# Designing a minibinder for a bacterial HD/PDEase domain-containing protein

The site on this bacterial HD/PDEase domain-containing protein poses a mixed chemical problem. Its helices and connecting loops present hydrophobic side chains among acidic and basic ones, so a binder has to cover greasy surface while accommodating the charges beside it.

Target sequence: MNDLEALKNLVLAPYIIKATALIAVDRKVGGNQFRHSFSTLGILLDYKFFNDSILLKASLLHDFLEDLPDADVDEIRWIDHESKQVVELVLEVTKRKDETKSQYLERVLNSGSRNALILKCADRISNLTDLHRDTHTEQKISDYLDQTEKYVIPMAQKVNKDMVIELTDLVAKRREISKMMEDDKSGEKGHRNTI

Starting 93-residue binder: SRDPPLALASFIPPSKVQPIADVLADAGIEVDEDEDNPLVALDRDNGITVFIVDLPSEDDDDAPFLPLFRSSRRSAAADEIVDEIEEIVESDD

Here is the predicted structure of the unmutated complex.
């Protein structure tokens, strides 16, 4: 099916309506998780996944179960004829209560479906794009970048080499920003401009 | 060297759908619509994807539309199209 025909056949409204619950979930960088979900979908469209409707639908709901403490699977299982497969994919990319963050990322990397790997990469690209505005400590940002190199770039290596390039560039760019901030902090303590 | 993903537009009133469609059609981009998707357009070579969704209200008021608009690759021609669409989305009317 050509790309325009695939988009014409894609019915996202019921998934978008469910995702509006994420408007109430604030982000540290500003905005909300609903905007992040759309950014993730947009990244998948940039990578031309027009014919993978389950992937595109799951991107809108990928944080639904993680971010909404009262939500359950039944809220998203009966949306349309694909929603059971969408739920399966959302569950693959949802951290379980008994997992550390490293265990979660290792499970996705080693045991995730092709679509789970792609979705996690797009999710990480979305978050890295906004990370320069993040108010977390520089150590927490550094840990996030280390996790991306250790787990998410290897996920991209399995599924899409252009995602490897973008993830690598985004990590390098944010590390450069952190180095500039550290140099400015040192210069501020020394009461001098640095070149 | 690739542009960052564009932020998705805010909710827009239904009256903005046709002006956006006109900009795309004038640029030679095929525009489609149906009951579920008021506006769908794709220019793969310039990296433009437009997808406008009708979000029905539960109250008596008309539902706003939510445009899903993306451009990941920009030529000078794509920049003009994107700027015109953003101007329509941001306008007061």
């Amino acid at each position: 099916m050509n790309d325009l025909e695939a988009l014409k056949n894609l019915v996202l409204a019921p998934y978008i309506i469910k995702a509006t619950a994420l408007i109430a979930v604030d982000r540290k960088v500003g905005g909300n998780q609903f905007r992040h979900s759309f950014s993730t979908l947009g990244i998948l469209l940039d990578y031309k996944f027009f014919n993978d409707s389950i992937l595109l639908k799951a991107s809108l709901l990928h944080d639904f179960l993680e971010d909404l403490p009262d939500a359950d699977v039944d809220e998203i299982r009966w949306i349309d004829h694909e929603s059971k497969q969408v739920v399966e994919l959302v569950l693959e990319v949802t951290k379980r209560k008994d997992e550390t963050k490293s265990q979660y990322l290792e499970r996705v990397l080693n045991s995730g479906s092709r679509n789970a790997l792609i979705l996690k990469c797009a999710d990480r690209i979305s978050n890295l794009t906004d990370l320069h505005r993040d108010t977390h400590t520089e150590q927490k940002i550094s840990d996030y970048l280390d996790q991306t190199e250790k787990y998410v770039i290897p996920m991209a290596q399995k599924v899409n080499k252009d995602m490897v390039i973008e993830l690598t560039d985004l990590v390098a760019k944010r590390r450069e920003i952190s180095k500039m901030m550290e140099d400015d902090k040192s210069g501020e303590k020394g009461h001098r401009n640095t070149i | 060297s690739r542009d960052p993903p564009l932020a998705l537009a805010s909710f827009i009133p239904p009256s903005k759908v046709q002006p956006i469609a006109d900009v795309l059609a004038d640029a030679g981009i095929e525009v489609d619509e149906d009951e579920d998707n008021p506006l769908v357009a794709l220019d793969r070579d310039n990296g433009i994807t437009v997808f406008i969704v009708d979000l029905p209200s539960e109250d008596d008021d008309d539902a706003p539309f939510l445009p899903l608009f993306r451009s990941s690759r920009r030529s000078a021609a794509a920049d003009e199209i994107v700027d015109e669409i953003e101007e329509i989305v941001e306008s007061d009317d």

All structures and outcomes here are a model's predictions, and none is a laboratory measurement. Each candidate makes replacements in the running best binder, initially the starting design, and is compared with it.

Candidate 1. D34S replaces a binder loop residue that grazes target Lys8, and S75T changes one with no lasting contact. Computed binding goes up, and both are kept. Ser34 packs against Lys8 and hydrogen-bonds to its backbone, while Thr75 stays clear, making the serine the likelier contributor.

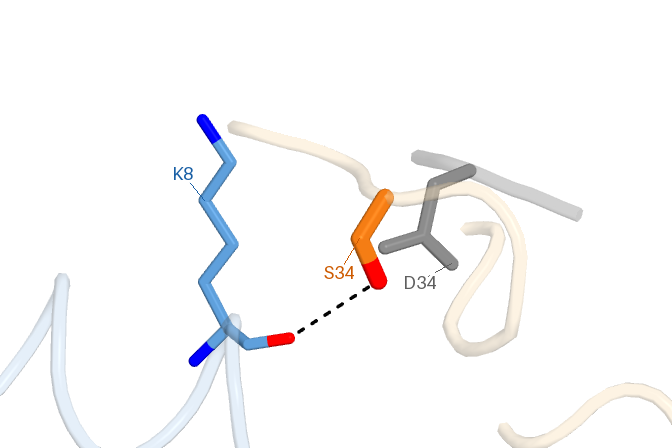
D34S beside target Lys8, with the old side chain in gray, the new one in orange and target residues in blue. Dashes in these pictures mark polar contacts in a single prediction; the text goes by what most predictions agree on, which may be fewer bonds.

Candidate 2. Before P4D, P5A, A9P and D32A, the binder's Pro4 rests on target Thr129, Pro5 brushes Asp46, Ala9 meets Phe38, and Asp32 forms a salt bridge with Lys8 while lying near Glu5. This candidate scores above the running best and takes its place. Ala32 packs on target Leu4 and Lys8, Pro9 retains Phe38, and Asp4 and Ala5 make no steady contact. Relieving repulsion from Glu5 may offset the lost salt bridge, and binder Phe11 and Phe69 also gain hydrophobic contacts.

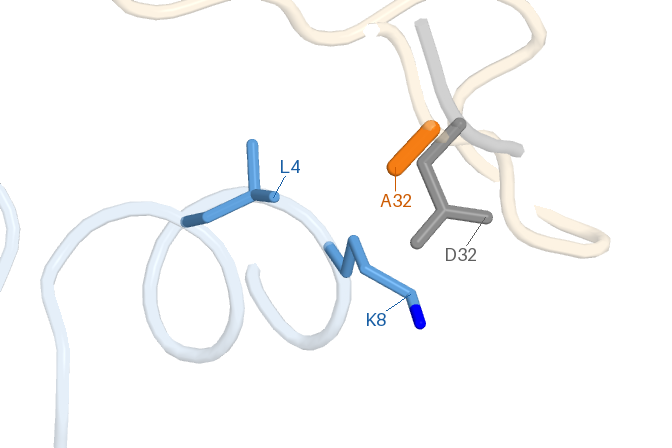
D32A with target Leu4 and Lys8.

Candidate 3. The replacements are S1D, A7G, N37Y and D54L. Binder Asn37 hydrogen-bonds to the backbone of target Leu7, Lys8 and Leu10; Ser1, Ala7 and Asp54 make only glancing contacts. The model finds this version less likely to bind, and it is dropped. Tyr37 makes backbone hydrogen bonds to target Leu10, Leu12 and Ala13, but the binder shifts and its Pro9 and Phe11 leave target Phe38. Fitting in the larger ring may cost packing elsewhere.

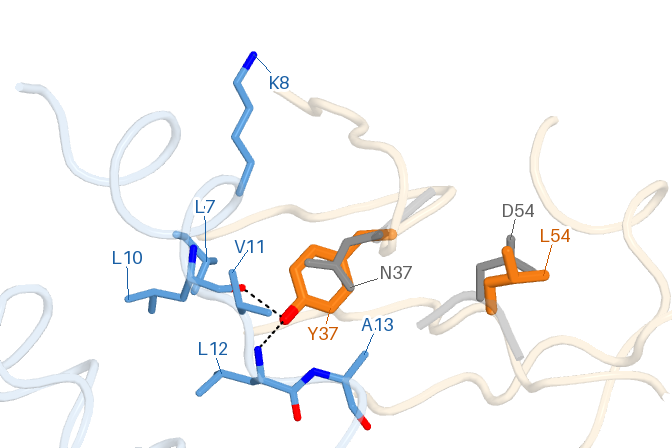
N37Y and D54L with target Leu7, Lys8, Leu10, Val11, Leu12 and Ala13, the old binder overlaid on the new pose.

Candidate 4. L8P, V40F and A41L alter the binder's first two strands, where Val40 sits against target Leu4 and Leu7, Leu8 skims Ser39, and Ala41 skims Leu4. Computed binding falls sharply, so none is kept. The model cannot place the binder with confidence. Proline may disrupt its strand, or the two larger side chains may crowd the target helix.

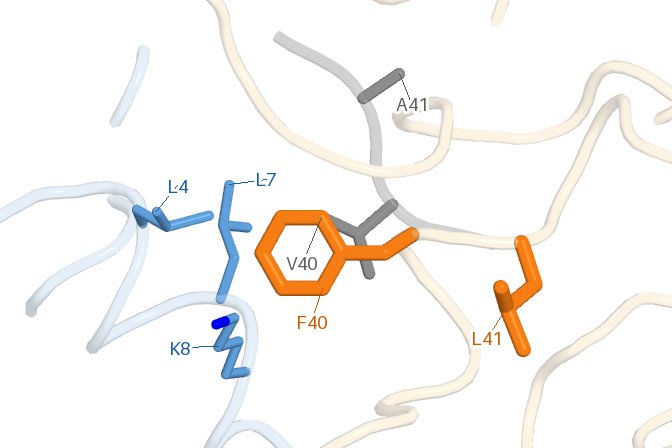
V40F and A41L with target Leu4, Leu7 and Lys8.

Candidate 5. S1D, F11I and N37I replace the binder's light contact with target Lys173, its ring against Phe38 and its amide bonded to the backbone around Lys8. The result scores far below the running best and is discarded. Asp1 and Ile11 hold no contact, and Ile37 only brushes target Leu7 and Leu10. The binder moves, also losing packing through Pro67 and Phe69, so weakening two patches together is a plausible cause.

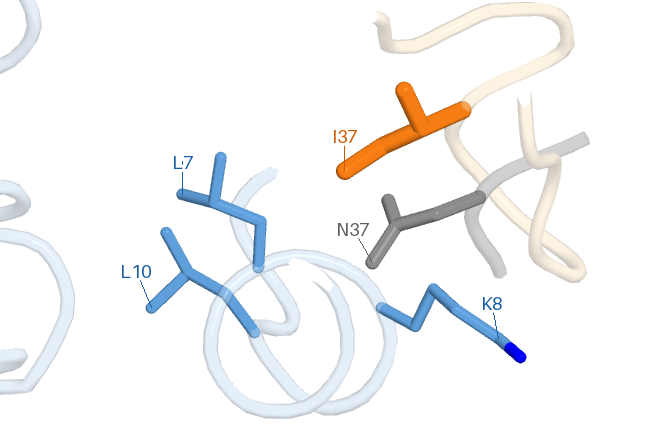
N37I with target Leu7, Lys8 and Leu10.

Candidate 6. Next come P67A, S71L and S72K. Binder Pro67, in the fourth strand, packs on target Phe38, Ser71 hydrogen-bonds to Asp46, and Ser72 has no steady partner. By the model, binding becomes more likely, and all three carry forward. Lys72 forms a salt bridge with target Asp46, and binder Leu66 reaches Phe38, while Ala67 and Leu71 lack steady contacts. A positive charge beside this acid probably helps, though it is not tested alone.

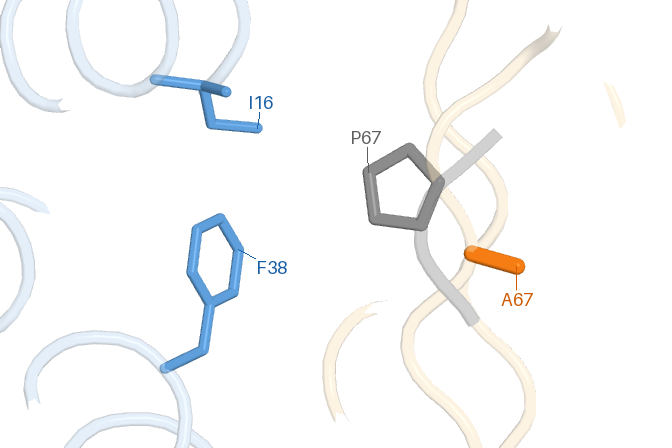
P67A with target Ile16 and Phe38.

Candidate 7. Of the binder residues changed by P56D, D60S and P64Y, only Pro56 touches the target, at Ile17. Computed binding rises, making this the running best. None of the new side chains holds a contact. Elsewhere, binder Asp4 gains a hydrogen bond to target Ser39, despite nearing Asp130, and Ala5 settles on Gly42. Any benefit seems indirect, and the contacts do not explain how it arises.

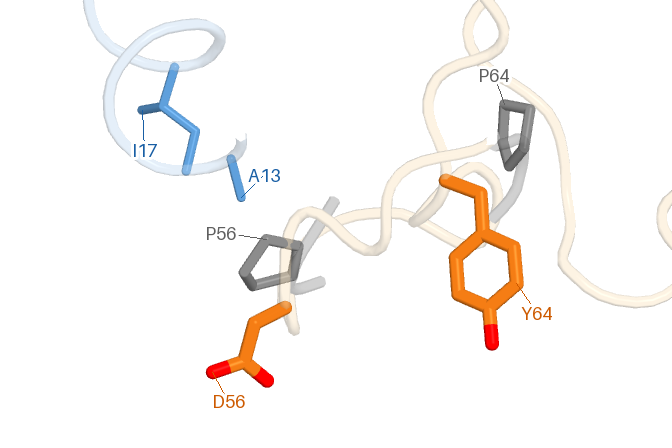
P56D and P64Y with target Ala13 and Ile17.

Candidate 8. T49V changes a binder strand residue in slight contact with target Leu7 and Leu45, while R74H and S91A change residues with no steady contact. Computed binding is essentially level, and the running best stays. Val49 touches the same leucines just as lightly, so its extra hydrophobicity apparently has little to work on.

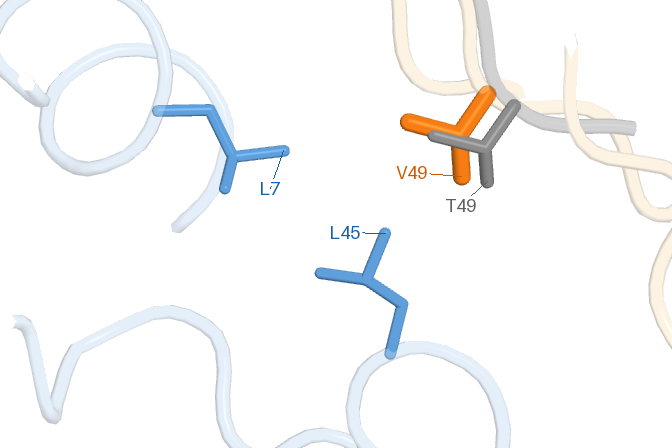
T49V with target Leu7 and Leu45.

Candidate 9. A7L, D36K, F51Y and A67V act where the binder's Ala7 grazes target Arg35, Asp36 meets Val11, Phe51 meets Leu7 and Ala67 meets Phe38. This set scores far below the running best and is left behind. Leu7 of the binder gains contacts with target Arg35, Phe38 and Ser39, Tyr51 hydrogen-bonds to the Leu10 backbone, and Lys36 and Val67 keep their partners. However, binder Asp4 and Ala5 lose target Ser39 and Gly42, perhaps because added bulk displaces their loop.

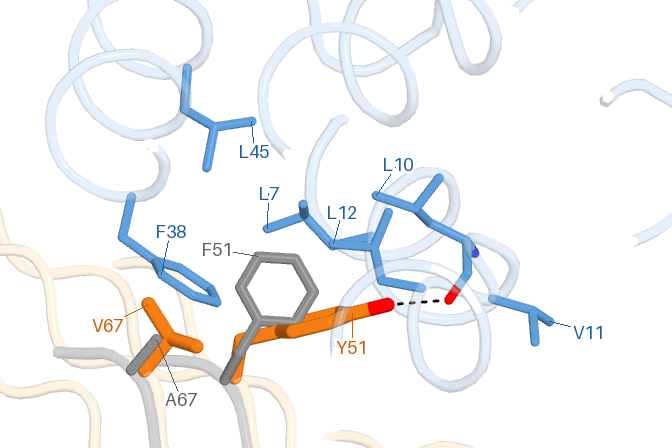
F51Y and A67V with target Leu7, Leu10, Val11, Leu12, Phe38 and Leu45.

Candidate 10. F51L, V53L and F65M exchange hydrophobic strand residues: binder Phe51 lies on target Leu7, Val53 on Ala13 and Ile16, and Phe65 on Ile16, Phe34 and Phe38. The model rates binding much less likely, and the set is dropped. Leu51 keeps its partner, but Leu53 makes only light contact and Met65 misses Phe34. Shape appears to matter here as well as hydrophobicity.

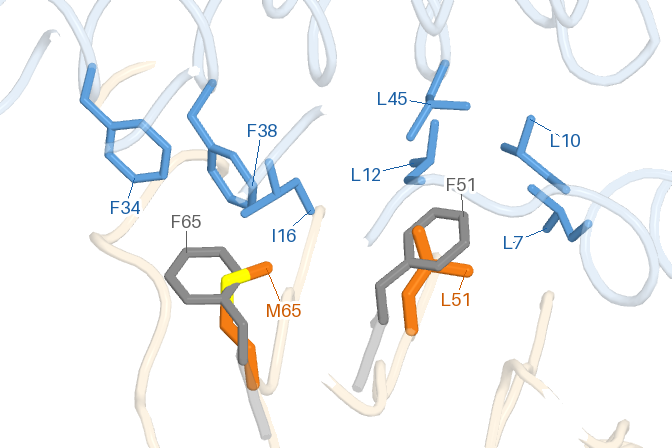
F65M and F51L with target Leu7, Leu10, Leu12, Ile16, Phe34, Phe38 and Leu45.

Candidate 11. D3T and E33D alter binder residues that brush target Thr129 and Lys8. With them, F11Q replaces the ring now on target Thr20, and F65Y the ring among Ile16, Phe34 and Phe38. Computed binding drops steeply; nothing carries forward. The binder shifts, leaving Thr3, Gln11 and Tyr65 without steady contact, while Asp33 still grazes Lys8. Polar groups may be poorly tolerated where the two phenylalanines sat.

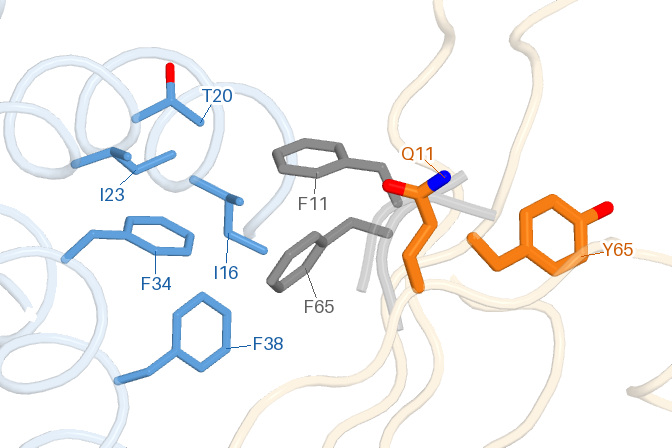
F65Y and F11Q with target Ile16, Thr20, Ile23, Phe34 and Phe38.

Candidate 12. E30D shortens a binder side chain resting on target Leu4, R44L removes an arginine salt-bridged to Asp46, and F65W enlarges the ring against Ile16, Phe34 and Phe38. The candidate scores far below the running best, which stands. Asp30 only skims Leu4, Leu44 trades the salt bridge for packing on target Phe50, and Trp65 misses Phe34. Lost charge pairing and a poorer ring fit could both contribute.

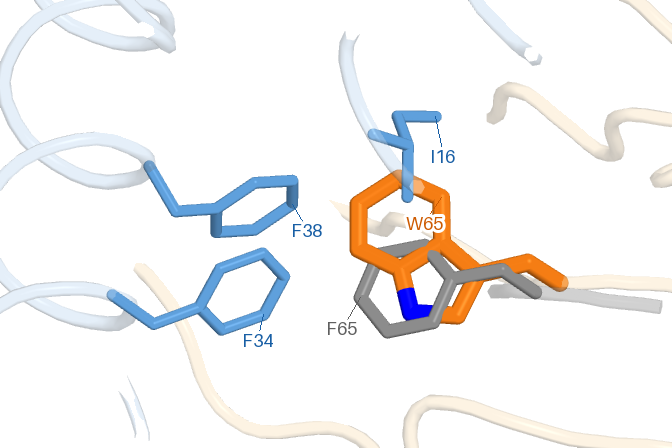
F65W with target Ile16, Phe34 and Phe38.

Candidate 13. The replacements are L6A, D36I, F65E and F69Y. Binder Leu6 packs on target Arg35, Phe38 and Ser39, and Asp36 on Val11. Phe65 covers Ile16, Phe34 and Phe38, while Phe69 covers Phe38, Leu41, Gly42 and Leu45. Binding is much less likely by the model, and all four are discarded. Ile36 adds contact with target Asn9, but the binder moves and Ala6, Glu65 and Tyr69 disengage. Stripping three hydrophobic contacts from around Phe38 is the likely reason.

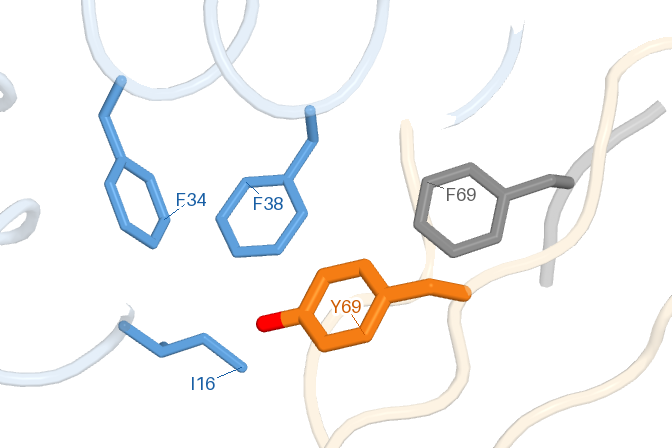
F69Y with target Ile16, Phe34 and Phe38, the old binder overlaid on the new pose.

Candidate 14. L6M replaces the binder leucine that packs on target Arg35, Phe38 and Ser39 and makes a backbone hydrogen bond to Arg35; E33D shortens an acid grazing Lys8. Computed binding goes down, and neither is kept. Met6 holds no steady contact and binder Asp4 loses target Ser39, whereas Asp33 behaves as before. This suggests that leucine's shape helps seat the loop.

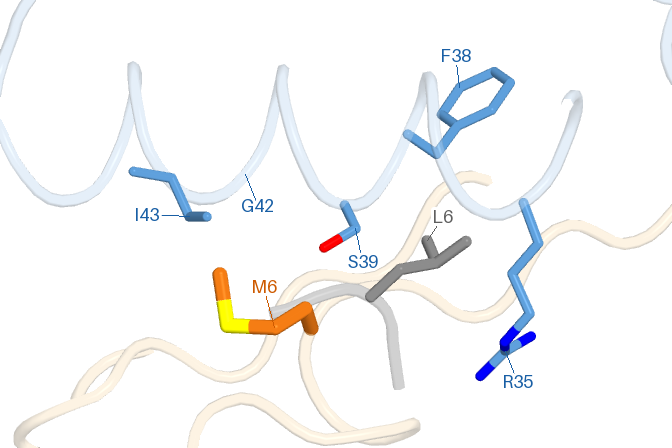
L6M with target Arg35, Phe38, Ser39, Gly42 and Ile43.

Candidate 15. Before N37L, A67L and L71Q, binder Asn37 hydrogen-bonds to the backbone of target Lys8 and Leu10, Ala67 touches Phe38, and Leu71 touches Asp46. The candidate scores about even with the running best and is not adopted. Leu37 packs on Lys8, Leu67 keeps Phe38, and Gln71 brushes Asp46. The asparagine's hydrogen bonds therefore seem dispensable here, possibly offset by new packing elsewhere.

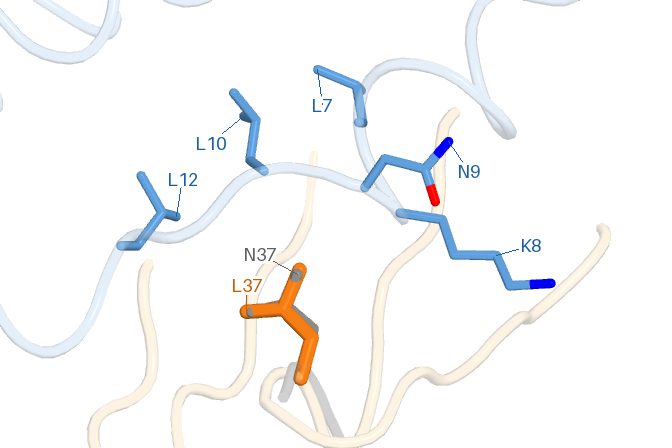
N37L with target Leu7, Lys8, Asn9, Leu10 and Leu12.

The overall best is candidate 7, which also carries the replacements of candidates 1, 2 and 6. Its computed binding is far above the starting design's, and its interface is predicted with confidence.

Final sequence: SRDDALALPSFIPPSKVQPIADVLADAGIEVAESEDNPLVALDRDNGITVFIVDLDSEDSDDAYFLALFRLKRRTAAADEIVDEIEEIVESDD

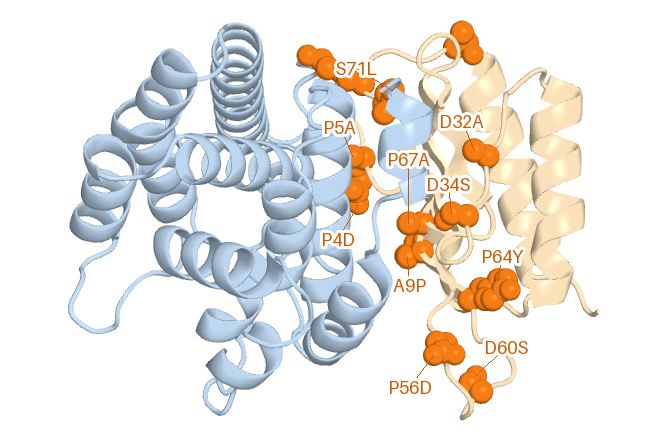
The final complex, with the target in pale blue, the binder in pale orange and side chains that differ from the start as orange spheres.

The predictions favor close hydrophobic packing around target Phe38, supplied by binder Leu6, Phe65 and Phe69. Every candidate replacing Leu6 or Phe65 loses computed binding, although each includes other changes. Binder Val40, Leu42, Phe51 and Val53 extend this packing over target Leu4, Leu7, Ala13 and Ile16, and Phe11 covers Thr20.

At the edges, the model favors small residues at binder positions 32 and 34, near target Lys8, and basic residues such as Arg2, Arg44 and Lys72 near target Asp46 and Glu166. Binder position 37 accepts asparagine or leucine in the combinations tried. The predictions argue against making the contacting phenylalanines polar or reshaping them, and against added bulk that may pull the binder's N-terminal loop away from target Ser39 and Gly42.